Sequence changes in a designed minibinder against an ASCH domain-containing protein

The target was an ASCH domain-containing protein from Lactobacillaceae, possibly one domain of a longer chain. ASCH domains are small folds thought to take part in RNA binding. The binder was a 63-residue minibinder, altered by one or more changes at a time, with each mutant compared with the best design so far, called the parent.

Target sequence: MNPAVYFEQAKQVLNLPADAKLTSAYKFGDQAEQTNQLGALVVAGTKTATASAADLYEADEPLPQVGEYDVVLDANDEPLCVTKTDSVTIKPFSEVDATHAYREGEGDRSLAYWRQVHQDFFEAEYQEMGRKFDLEQAPIVLEQFHVIYPVKSEVSDFSD

Starting binder sequence: MKVRYEPDEELREIQGAIQIFKAIFSSGDRDNSSLMRAILDFFRDSFDEEDFILVIMLLLDSQ

This is the structural model for those sequences.
């Protein structure tokens, strides 16, 4: 399903404001298995945060903003869910803390795991742009979000 | 983890066309038939058959 059609469906089901806009459609990682694993963590409510490099935004590309709606895609570019952005902060990479790492929900959810994976990820991303990643000072955009669509069923908790 | 976050100009164009469709349909302005045709042609070019049918059904149901 096209992400814009998916969002139109979500707007009608949730009765969102007429001026509600889909800001982006995106997926995590660059490997199909990882993309599907991370997307599933978002749908499950385990992953409620993400990080991106502020330096790598284009001059005409706005930073994420609180209240934005996004579509998370699977490895086949099919919509998994709609999210709403709850918070946006910028911190040096060295100052990203264990609370953020836990909210990203990746691996063992530890800060050590988060730092290693994101150092490798950002080093590659900066190199692709012909730049050097500053492990201490690189400004990192930290987003928190939650799933708004599909609507969670009240009888979905089977693990009681 | 890795976030591929780019502005999607196609998403903006599709959403703009959806808003124009809604405005024309809710107004009942029959003189906008050429604009409605252009929007429907844009949807046909933008979507596969399943999504095209779905978006039209969603828009007609919303009235």

The site on the target combined three surfaces. One was helical, running from Pro3 to Gln12 and offering small hydrophobic residues (Ala4, Val5) beside charged and polar ones (Glu8, Gln9, Lys11, Gln12). The second was the loop from Ala18 to Thr23, and the third was the strand from Ser24 to Phe28. The starting binder met them with an N-terminal segment, a first helix that included Leu11, Ile14, Gln15 and Lys22, and a third helix that included Asp51, Leu54, Val55 and Leu58. All structures and binding effects given here were computed, not measured; they are plausible, but they remain predictions.

The first mutant carried Asp8Arg and Val55Leu. Versus the parent, it was predicted to be the stronger binder, and both changes were carried forward. On the third helix, binder Val55 had touched only target Val5, while Leu55 reached both Val5 and Glu8, probably because it is larger. On the first helix, Asp8 had made no lasting contact, and Arg8 lay only loosely near target Thr23, Ser24 and Glu61. The two effects were not separated.

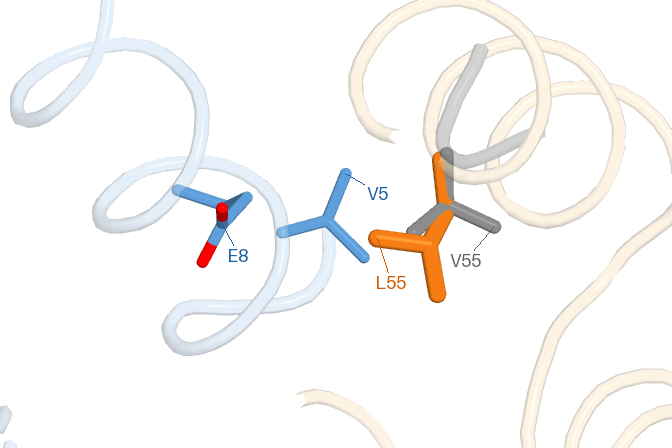
Close-up of Val55Leu, with the old side chain in gray, the new one in orange, and target residues Val5 and Glu8 in blue. Here and below, any dashes link polar atoms that lie close in one sampled model; the text counts only contacts that most of the models share.

The next mutant combined Tyr5Val and Glu6Met, neighbors in the loop before the first helix. The pair was best thought of as a predicted upgrade to binding, and it joined the parent. Position 5 kept its backbone pairing with target Ala25, while its side-chain contacts moved from Ala25 and Leu73 to Lys27, Leu73 and Asp77. Glu6 had made no lasting contact; Met6 rested against target Pro3. Replacing a charge with a hydrophobic side chain probably suited that proline, though credit belongs to the pair.

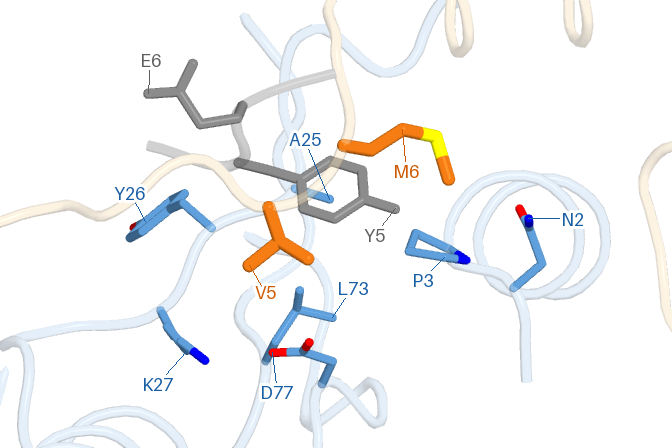
Close-up of Tyr5Val and Glu6Met, with target residues Asn2, Pro3, Ala25, Tyr26, Lys27, Leu73 and Asp77.

Lys2Gly and Phe52Ile were then tried together. Introduced into this binder, they were a large predicted setback, and the parent was kept. Lys2, on the N-terminal strand, had lain against target Tyr26 and formed a salt bridge with Glu143. Glycine has no side chain to do either, which likely contributed. Position 52, on the third helix, had no lasting target contact before or after, so the contacts say nothing about its share.

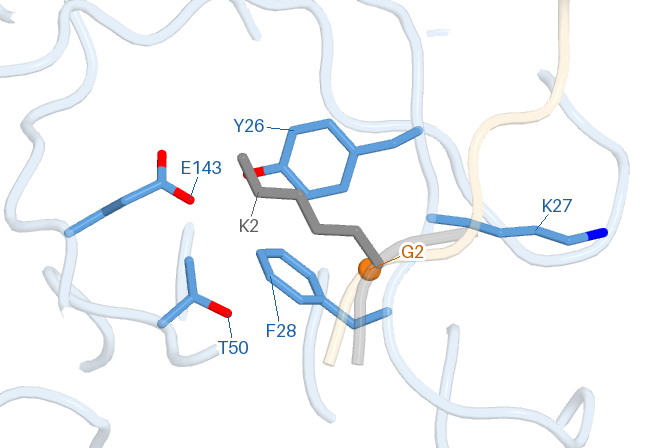
Close-up of Lys2Gly, with target residues Tyr26, Lys27, Phe28, Thr50 and Glu143.

Val5Asp was paired with Phe47Asn. This mutant was expected to bind the target much more weakly than the parent, which remained in place. Asp5 gained a salt bridge with target Lys27 but sat close to the negative charge of Asp77, and it lost both the backbone pairing with Ala25 and the contact with Leu73. Phe47, in the loop before the third helix, had covered target Asn2 and Val5; Asn47 made no lasting contact. A charged or polar side chain probably could not replace these hydrophobic contacts.

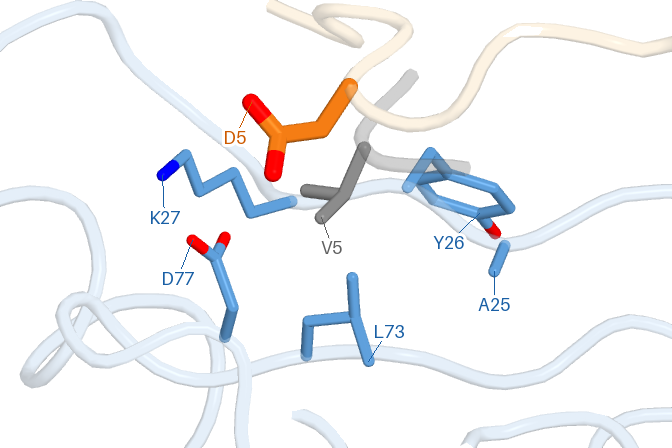
Close-up of Val5Asp, with target residues Ala25, Tyr26, Lys27, Leu73 and Asp77.

The following mutant carried Val3Asn and Ile14Ala. Together they were predicted to compromise affinity for the target severely, and neither was kept. Asn3 retained the strand's backbone pairing with target Lys27 and even added a side-chain hydrogen bond to the backbone of Gly29. On the first helix, Ile14 had rested on target Ala4, whereas Ala14 made only slight contact with Asn2 and Ala4. The smaller side chain may have left that spot poorly filled, but the pair did not show which change did the harm.

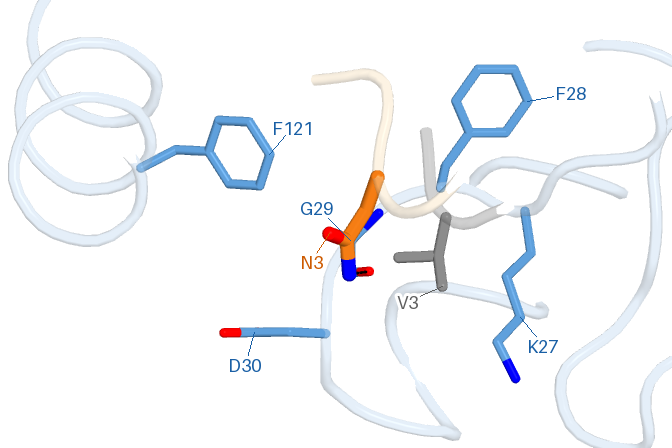
Close-up of Val3Asn, with target residues Lys27, Phe28, Gly29, Asp30 and Phe121.

Arg4Tyr came with Phe47Trp. Versus the parent, this mutant was predicted to be a far weaker binder, and the parent stood. Tyr4 exchanged a salt bridge with target Glu61 for contacts with Ser24 and Tyr26, while Trp47 still covered Asn2 and Val5. Elsewhere, binder Met6 lost Pro3, Ile14 lost Ala4 and Leu54 lost Val5. Two bulkier aromatic side chains may have disturbed their surroundings, but the contacts did not settle the matter.

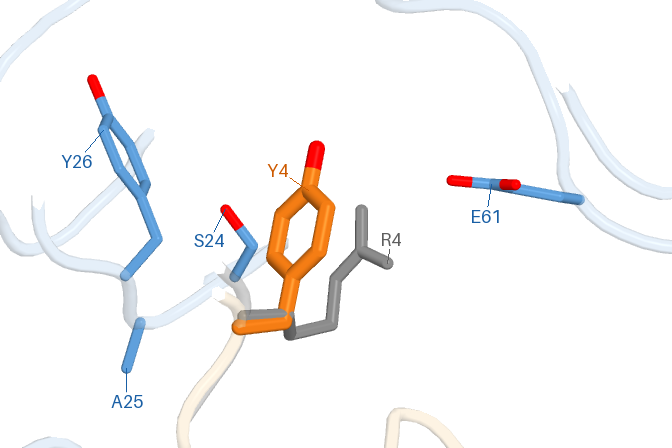
Close-up of Arg4Tyr, with target residues Ser24, Ala25, Tyr26 and Glu61.

Val3Asn and Ile14Ala returned with a third change, Leu58Ile. The trio was best thought of as a large predicted downgrade, and the parent was unchanged. Ile58, on the third helix, still lay against target Gln9 and Gln12 but lost its backbone hydrogen bond to Gln12. Asn3 again kept its pairing with Lys27, and Ala14 again made only slight contact with Ala4. Since the first two changes had already fared as badly without it, Leu58Ile could not be judged by itself.

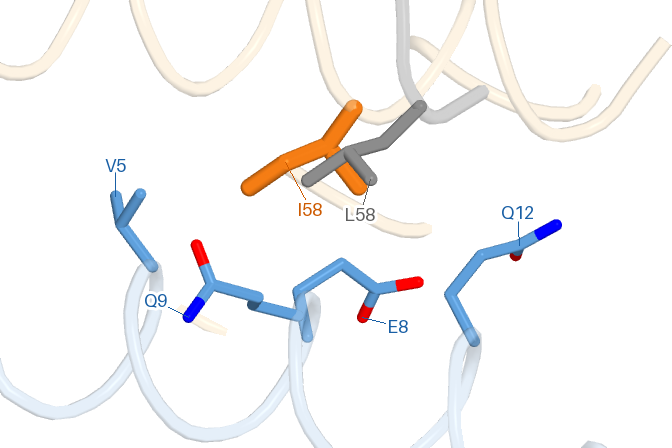
Close-up of Leu58Ile, with target residues Val5, Glu8, Gln9 and Gln12.

Val5Asn was combined with Asp51Leu. Introduced into this binder, the pair was a large predicted setback and was dropped. In the parent, Val5 had paired with target Ala25 and covered Lys27, Leu73 and Asp77, while Asp51, on the third helix, had touched Met1 and hydrogen-bonded to the backbone of Asn2. The model did not place this mutant reliably, so no new contacts could be read. Both changes reversed the polarity of a side chain in contact with the target, a likely but unproven reason.

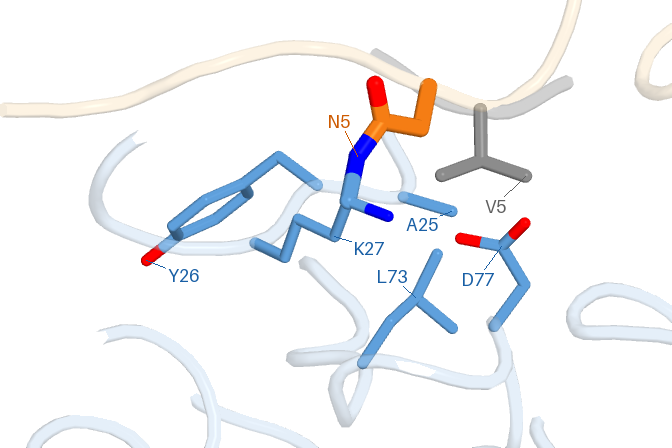
Close-up of Val5Asn, with target residues Ala25, Tyr26, Lys27, Leu73 and Asp77.

Met1Ser, Arg4Asn and Ile14Ala were introduced together. This mutant was expected to bind the target far more weakly than the parent, which was retained. Ser1 kept its backbone pairing with target Gly29 and its contact with Phe121, and added a pairing with Ala51. Asn4 gave up the salt bridge with Glu61 for light contact with Ser24, Ala25 and Tyr26. Ala14 once more left little against Ala4, a plausible weakness, although three changes were mixed here.

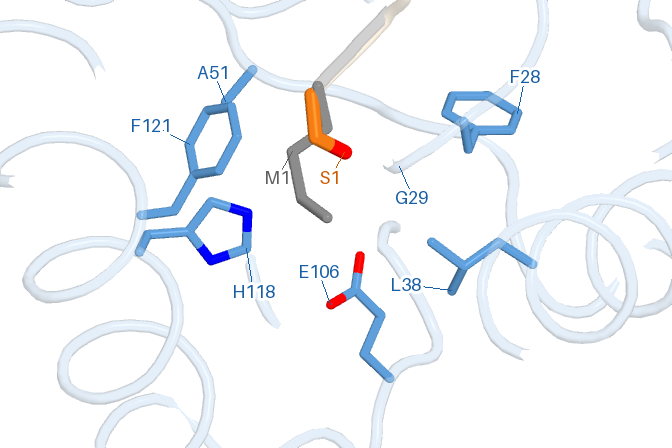
Close-up of Met1Ser, with target residues Phe28, Gly29, Leu38, Ala51, Glu106, His118 and Phe121.

Gln15Asn and Asp51Glu each altered side-chain length by one carbon. Together they were predicted to compromise affinity for the target, though less severely than the preceding mutant, and the parent stayed. Asn15, on the first helix, kept its hydrogen bond to the backbone of target Leu22 but now lay against Lys21 instead of Leu22. Glu51 kept its hydrogen bond to the backbone of Asn2 but lost Met1. Changed length probably upset the fit, with the blame undivided.

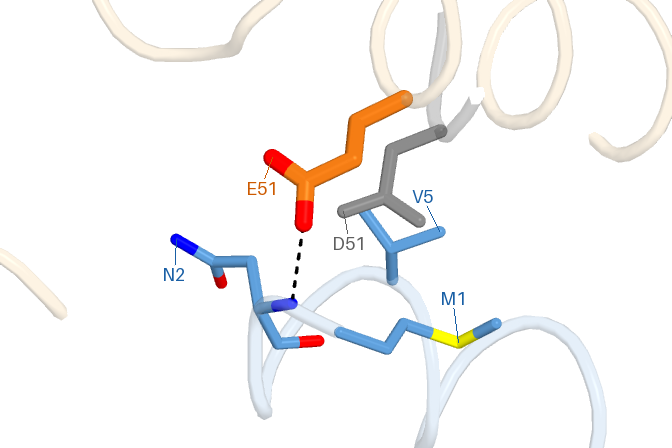
Close-up of Asp51Glu, with target residues Met1, Asn2 and Val5.

Met1Ser and Arg4Asn were tried again, this time with Lys22Arg. Versus the parent, this mutant was predicted to be the stronger binder, and all three changes were carried forward. Arg22, at the end of the first helix, kept the salt bridge with target Glu8 despite nearby Lys11, and also touched Ala18, perhaps because arginine is larger. Ser1 held its earlier contacts, and Asn4 again did without the salt bridge to Glu61. The previous mutant with Met1Ser and Arg4Asn had differed only in carrying Ile14Ala instead of Lys22Arg, which cast suspicion on Ala14.

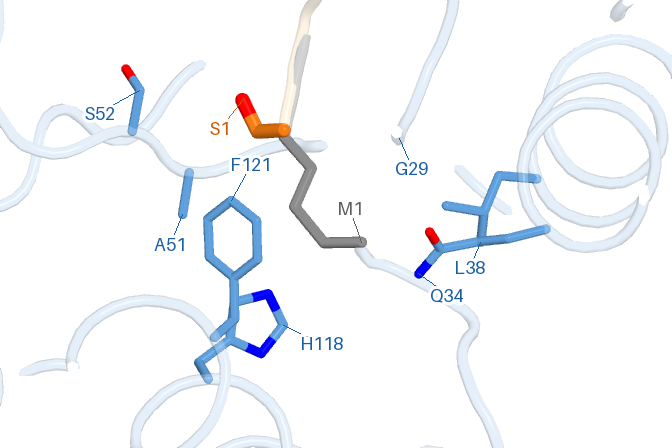
Close-up of Met1Ser, with target residues Gly29, Gln34, Leu38, Ala51, Ser52, His118 and Phe121.

Val3Asn and Ile14Ala were repeated in the new parent. The pair was again best thought of as a large predicted downgrade, and it was not adopted. Asn3 kept its pairing with target Lys27 and its hydrogen bond to the backbone of Gly29. In this parent, Ile14 already made only slight contact with Ala4, and Ala14 did the same. The contacts therefore did not explain the loss.

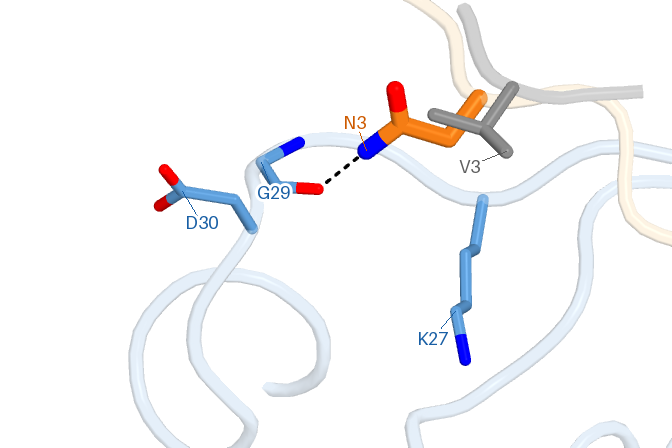
Close-up of Val3Asn, with target residues Lys27, Gly29 and Asp30.

Phe43Tyr and Ser46Tyr changed the second helix. Introduced into this binder, they were a large predicted setback, and the parent held. Position 43 had no lasting target contact before or after. Ser46 had made slight contact with target Asn2, and Tyr46 made a backbone hydrogen bond to it. Meanwhile, binder Gln15 lost Lys21 and Leu55 lost both Val5 and Glu8. The added bulk at position 46 may have shifted the helices, but this is only an inference.

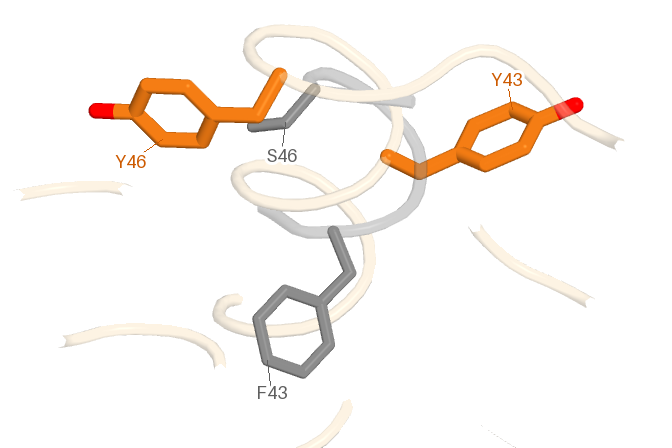
Close-up of Ser46Tyr and Phe43Tyr, with no target residue close enough to be drawn.

Lys2Gly was next joined to Ile14Ala. This mutant was expected to bind the target more weakly than the parent, which was kept. Gly2 again lost the contact with target Tyr26 and the salt bridge with Glu143, a likely cost of removing a long, charged side chain. Position 14 made slight contact with Ala4 both before and after.

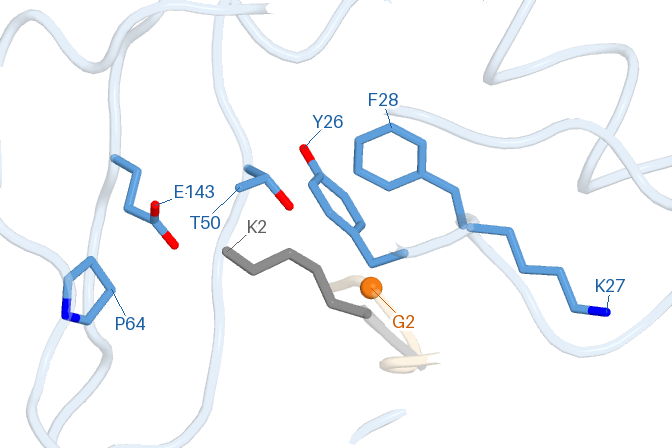
Close-up of Lys2Gly, with target residues Tyr26, Lys27, Phe28, Thr50, Pro64 and Glu143.

Ile14Ala, Gln19Glu and Asp61Ala were then combined. The trio was predicted to compromise affinity severely, and the parent was unchanged. On the first helix, Glu19 replaced a hydrogen bond to the backbone of target Ala18 with a salt bridge to Lys21, a reasonable match of opposite charges. Positions 14 and 61 made only slight contacts, with Ala4 and Gln12, before and after. Nothing in these contacts accounted for so large a loss.

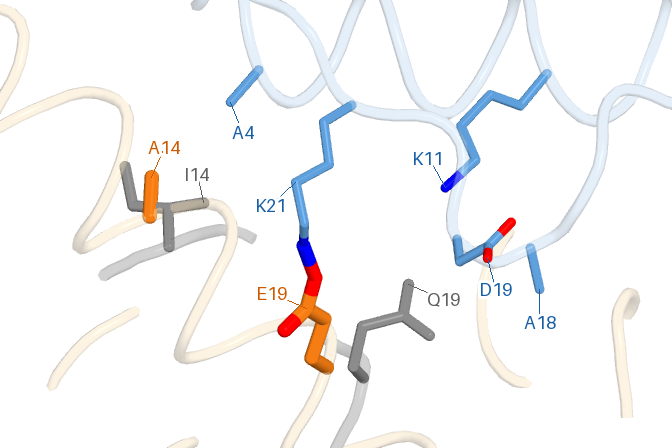
Close-up of Gln19Glu and Ile14Ala, with target residues Ala4, Lys11, Ala18, Asp19 and Lys21.

Arg8Leu, Leu11Tyr and Gln15Met all fell on the first helix. Versus the parent, this mutant was predicted to be a far weaker binder and was set aside. Tyr11 kept target Leu22 but exchanged Ser24 for Ala4. Met15 kept Lys21 but lost Leu22 and the hydrogen bond to its backbone, which a hydrophobic side chain cannot make. That loss probably mattered, though three changes shared the result.

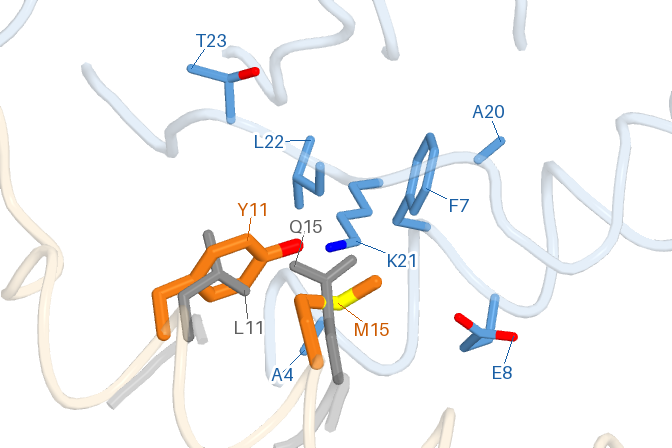
Close-up of Leu11Tyr and Gln15Met, with target residues Ala4, Phe7, Glu8, Ala20, Lys21, Leu22 and Thr23.

Val5Met, Leu11Tyr and Phe47Tyr were tested together. They were best thought of as a large predicted downgrade, and the parent remained. The parent's Val5 had covered target Lys27, Leu73 and Asp77, Leu11 had touched Leu22 and Ser24, and Phe47 had touched Asn2 and Val5. The mutant was not placed reliably, so its contacts could not explain the result. Larger side chains at positions 5 and 11 may have fitted poorly.

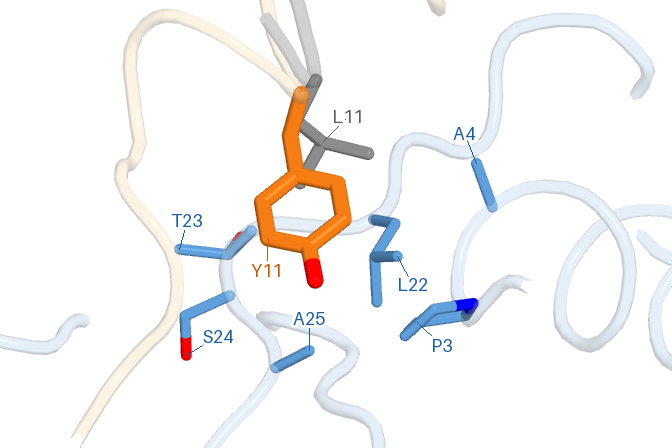
Close-up of Leu11Tyr, with target residues Pro3, Ala4, Leu22, Thr23, Ser24 and Ala25.

Gln19Glu and Asp61Ala were tried without Ile14Ala. Introduced into this binder, they were a neutral change for predicted binding, and the parent was kept. Glu19 again exchanged the hydrogen bond to target Ala18 for a salt bridge with Lys21, a trade that may have balanced out, and position 61 still made only slight contact with Gln12. Because the earlier trio differed only by Ile14Ala, its large predicted loss could be traced to that change in this setting.

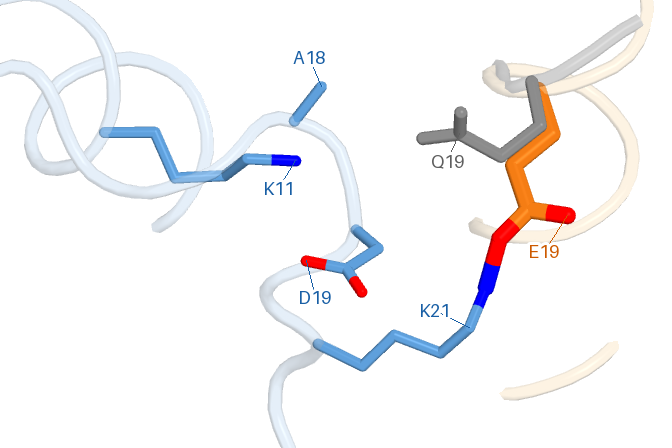
Close-up of Gln19Glu, with target residues Lys11, Ala18, Asp19 and Lys21.

The best design was therefore the parent that carried Met1Ser, Arg4Asn, Tyr5Val, Glu6Met, Asp8Arg, Lys22Arg and Val55Leu. It was predicted to bind far better than the starting design, with a confidently modelled interface.

Final binder sequence: SKVNVMPREELREIQGAIQIFRAIFSSGDRDNSSLMRAILDFFRDSFDEEDFILLIMLLLDSQ

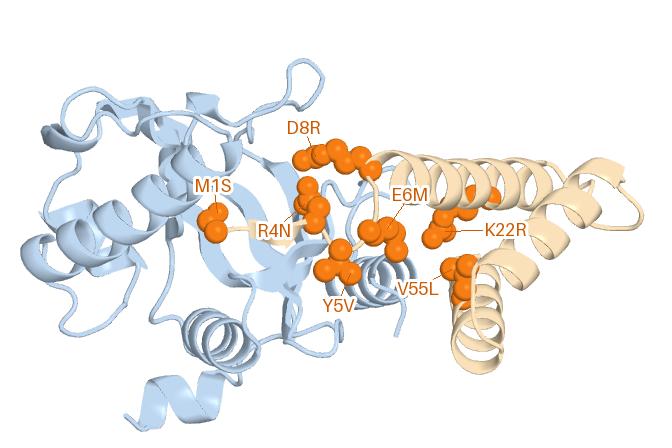
The whole final complex, with the target in pale blue, the binder in pale orange, and side chains that differ from the start shown as orange spheres.

The predictions favored a binder whose N-terminal strand pairs with target Lys27 and Ala25 while its helices cover the target's first helix and the loop from Ala18 to Thr23. Position 2 favored a long, positive side chain for Tyr26 and Glu143; glycine appeared only in weaker mutants. Position 5 favored compact, hydrophobic valine, since aspartate, asparagine and methionine all appeared in much weaker combinations. Methionine at position 6 suited Pro3, although it was tested only alongside Val5.

The clearest single lesson was to keep isoleucine at position 14, even though its slight target contact does not explain why. Leucine at 11, glutamine at 15, phenylalanine at 47 and aspartate at 51 were also best left alone, but their replacements were always tested in company. Arginine at 22, facing Glu8 and Ala18, and leucine at 55, facing Val5 and Glu8, belonged to improved combinations. Position 19 accepted either glutamine or glutamate when paired with Asp61Ala. What to avoid, on this evidence, was polarity or charge at position 5, loss of the lysine at position 2, and trimming of Ile14.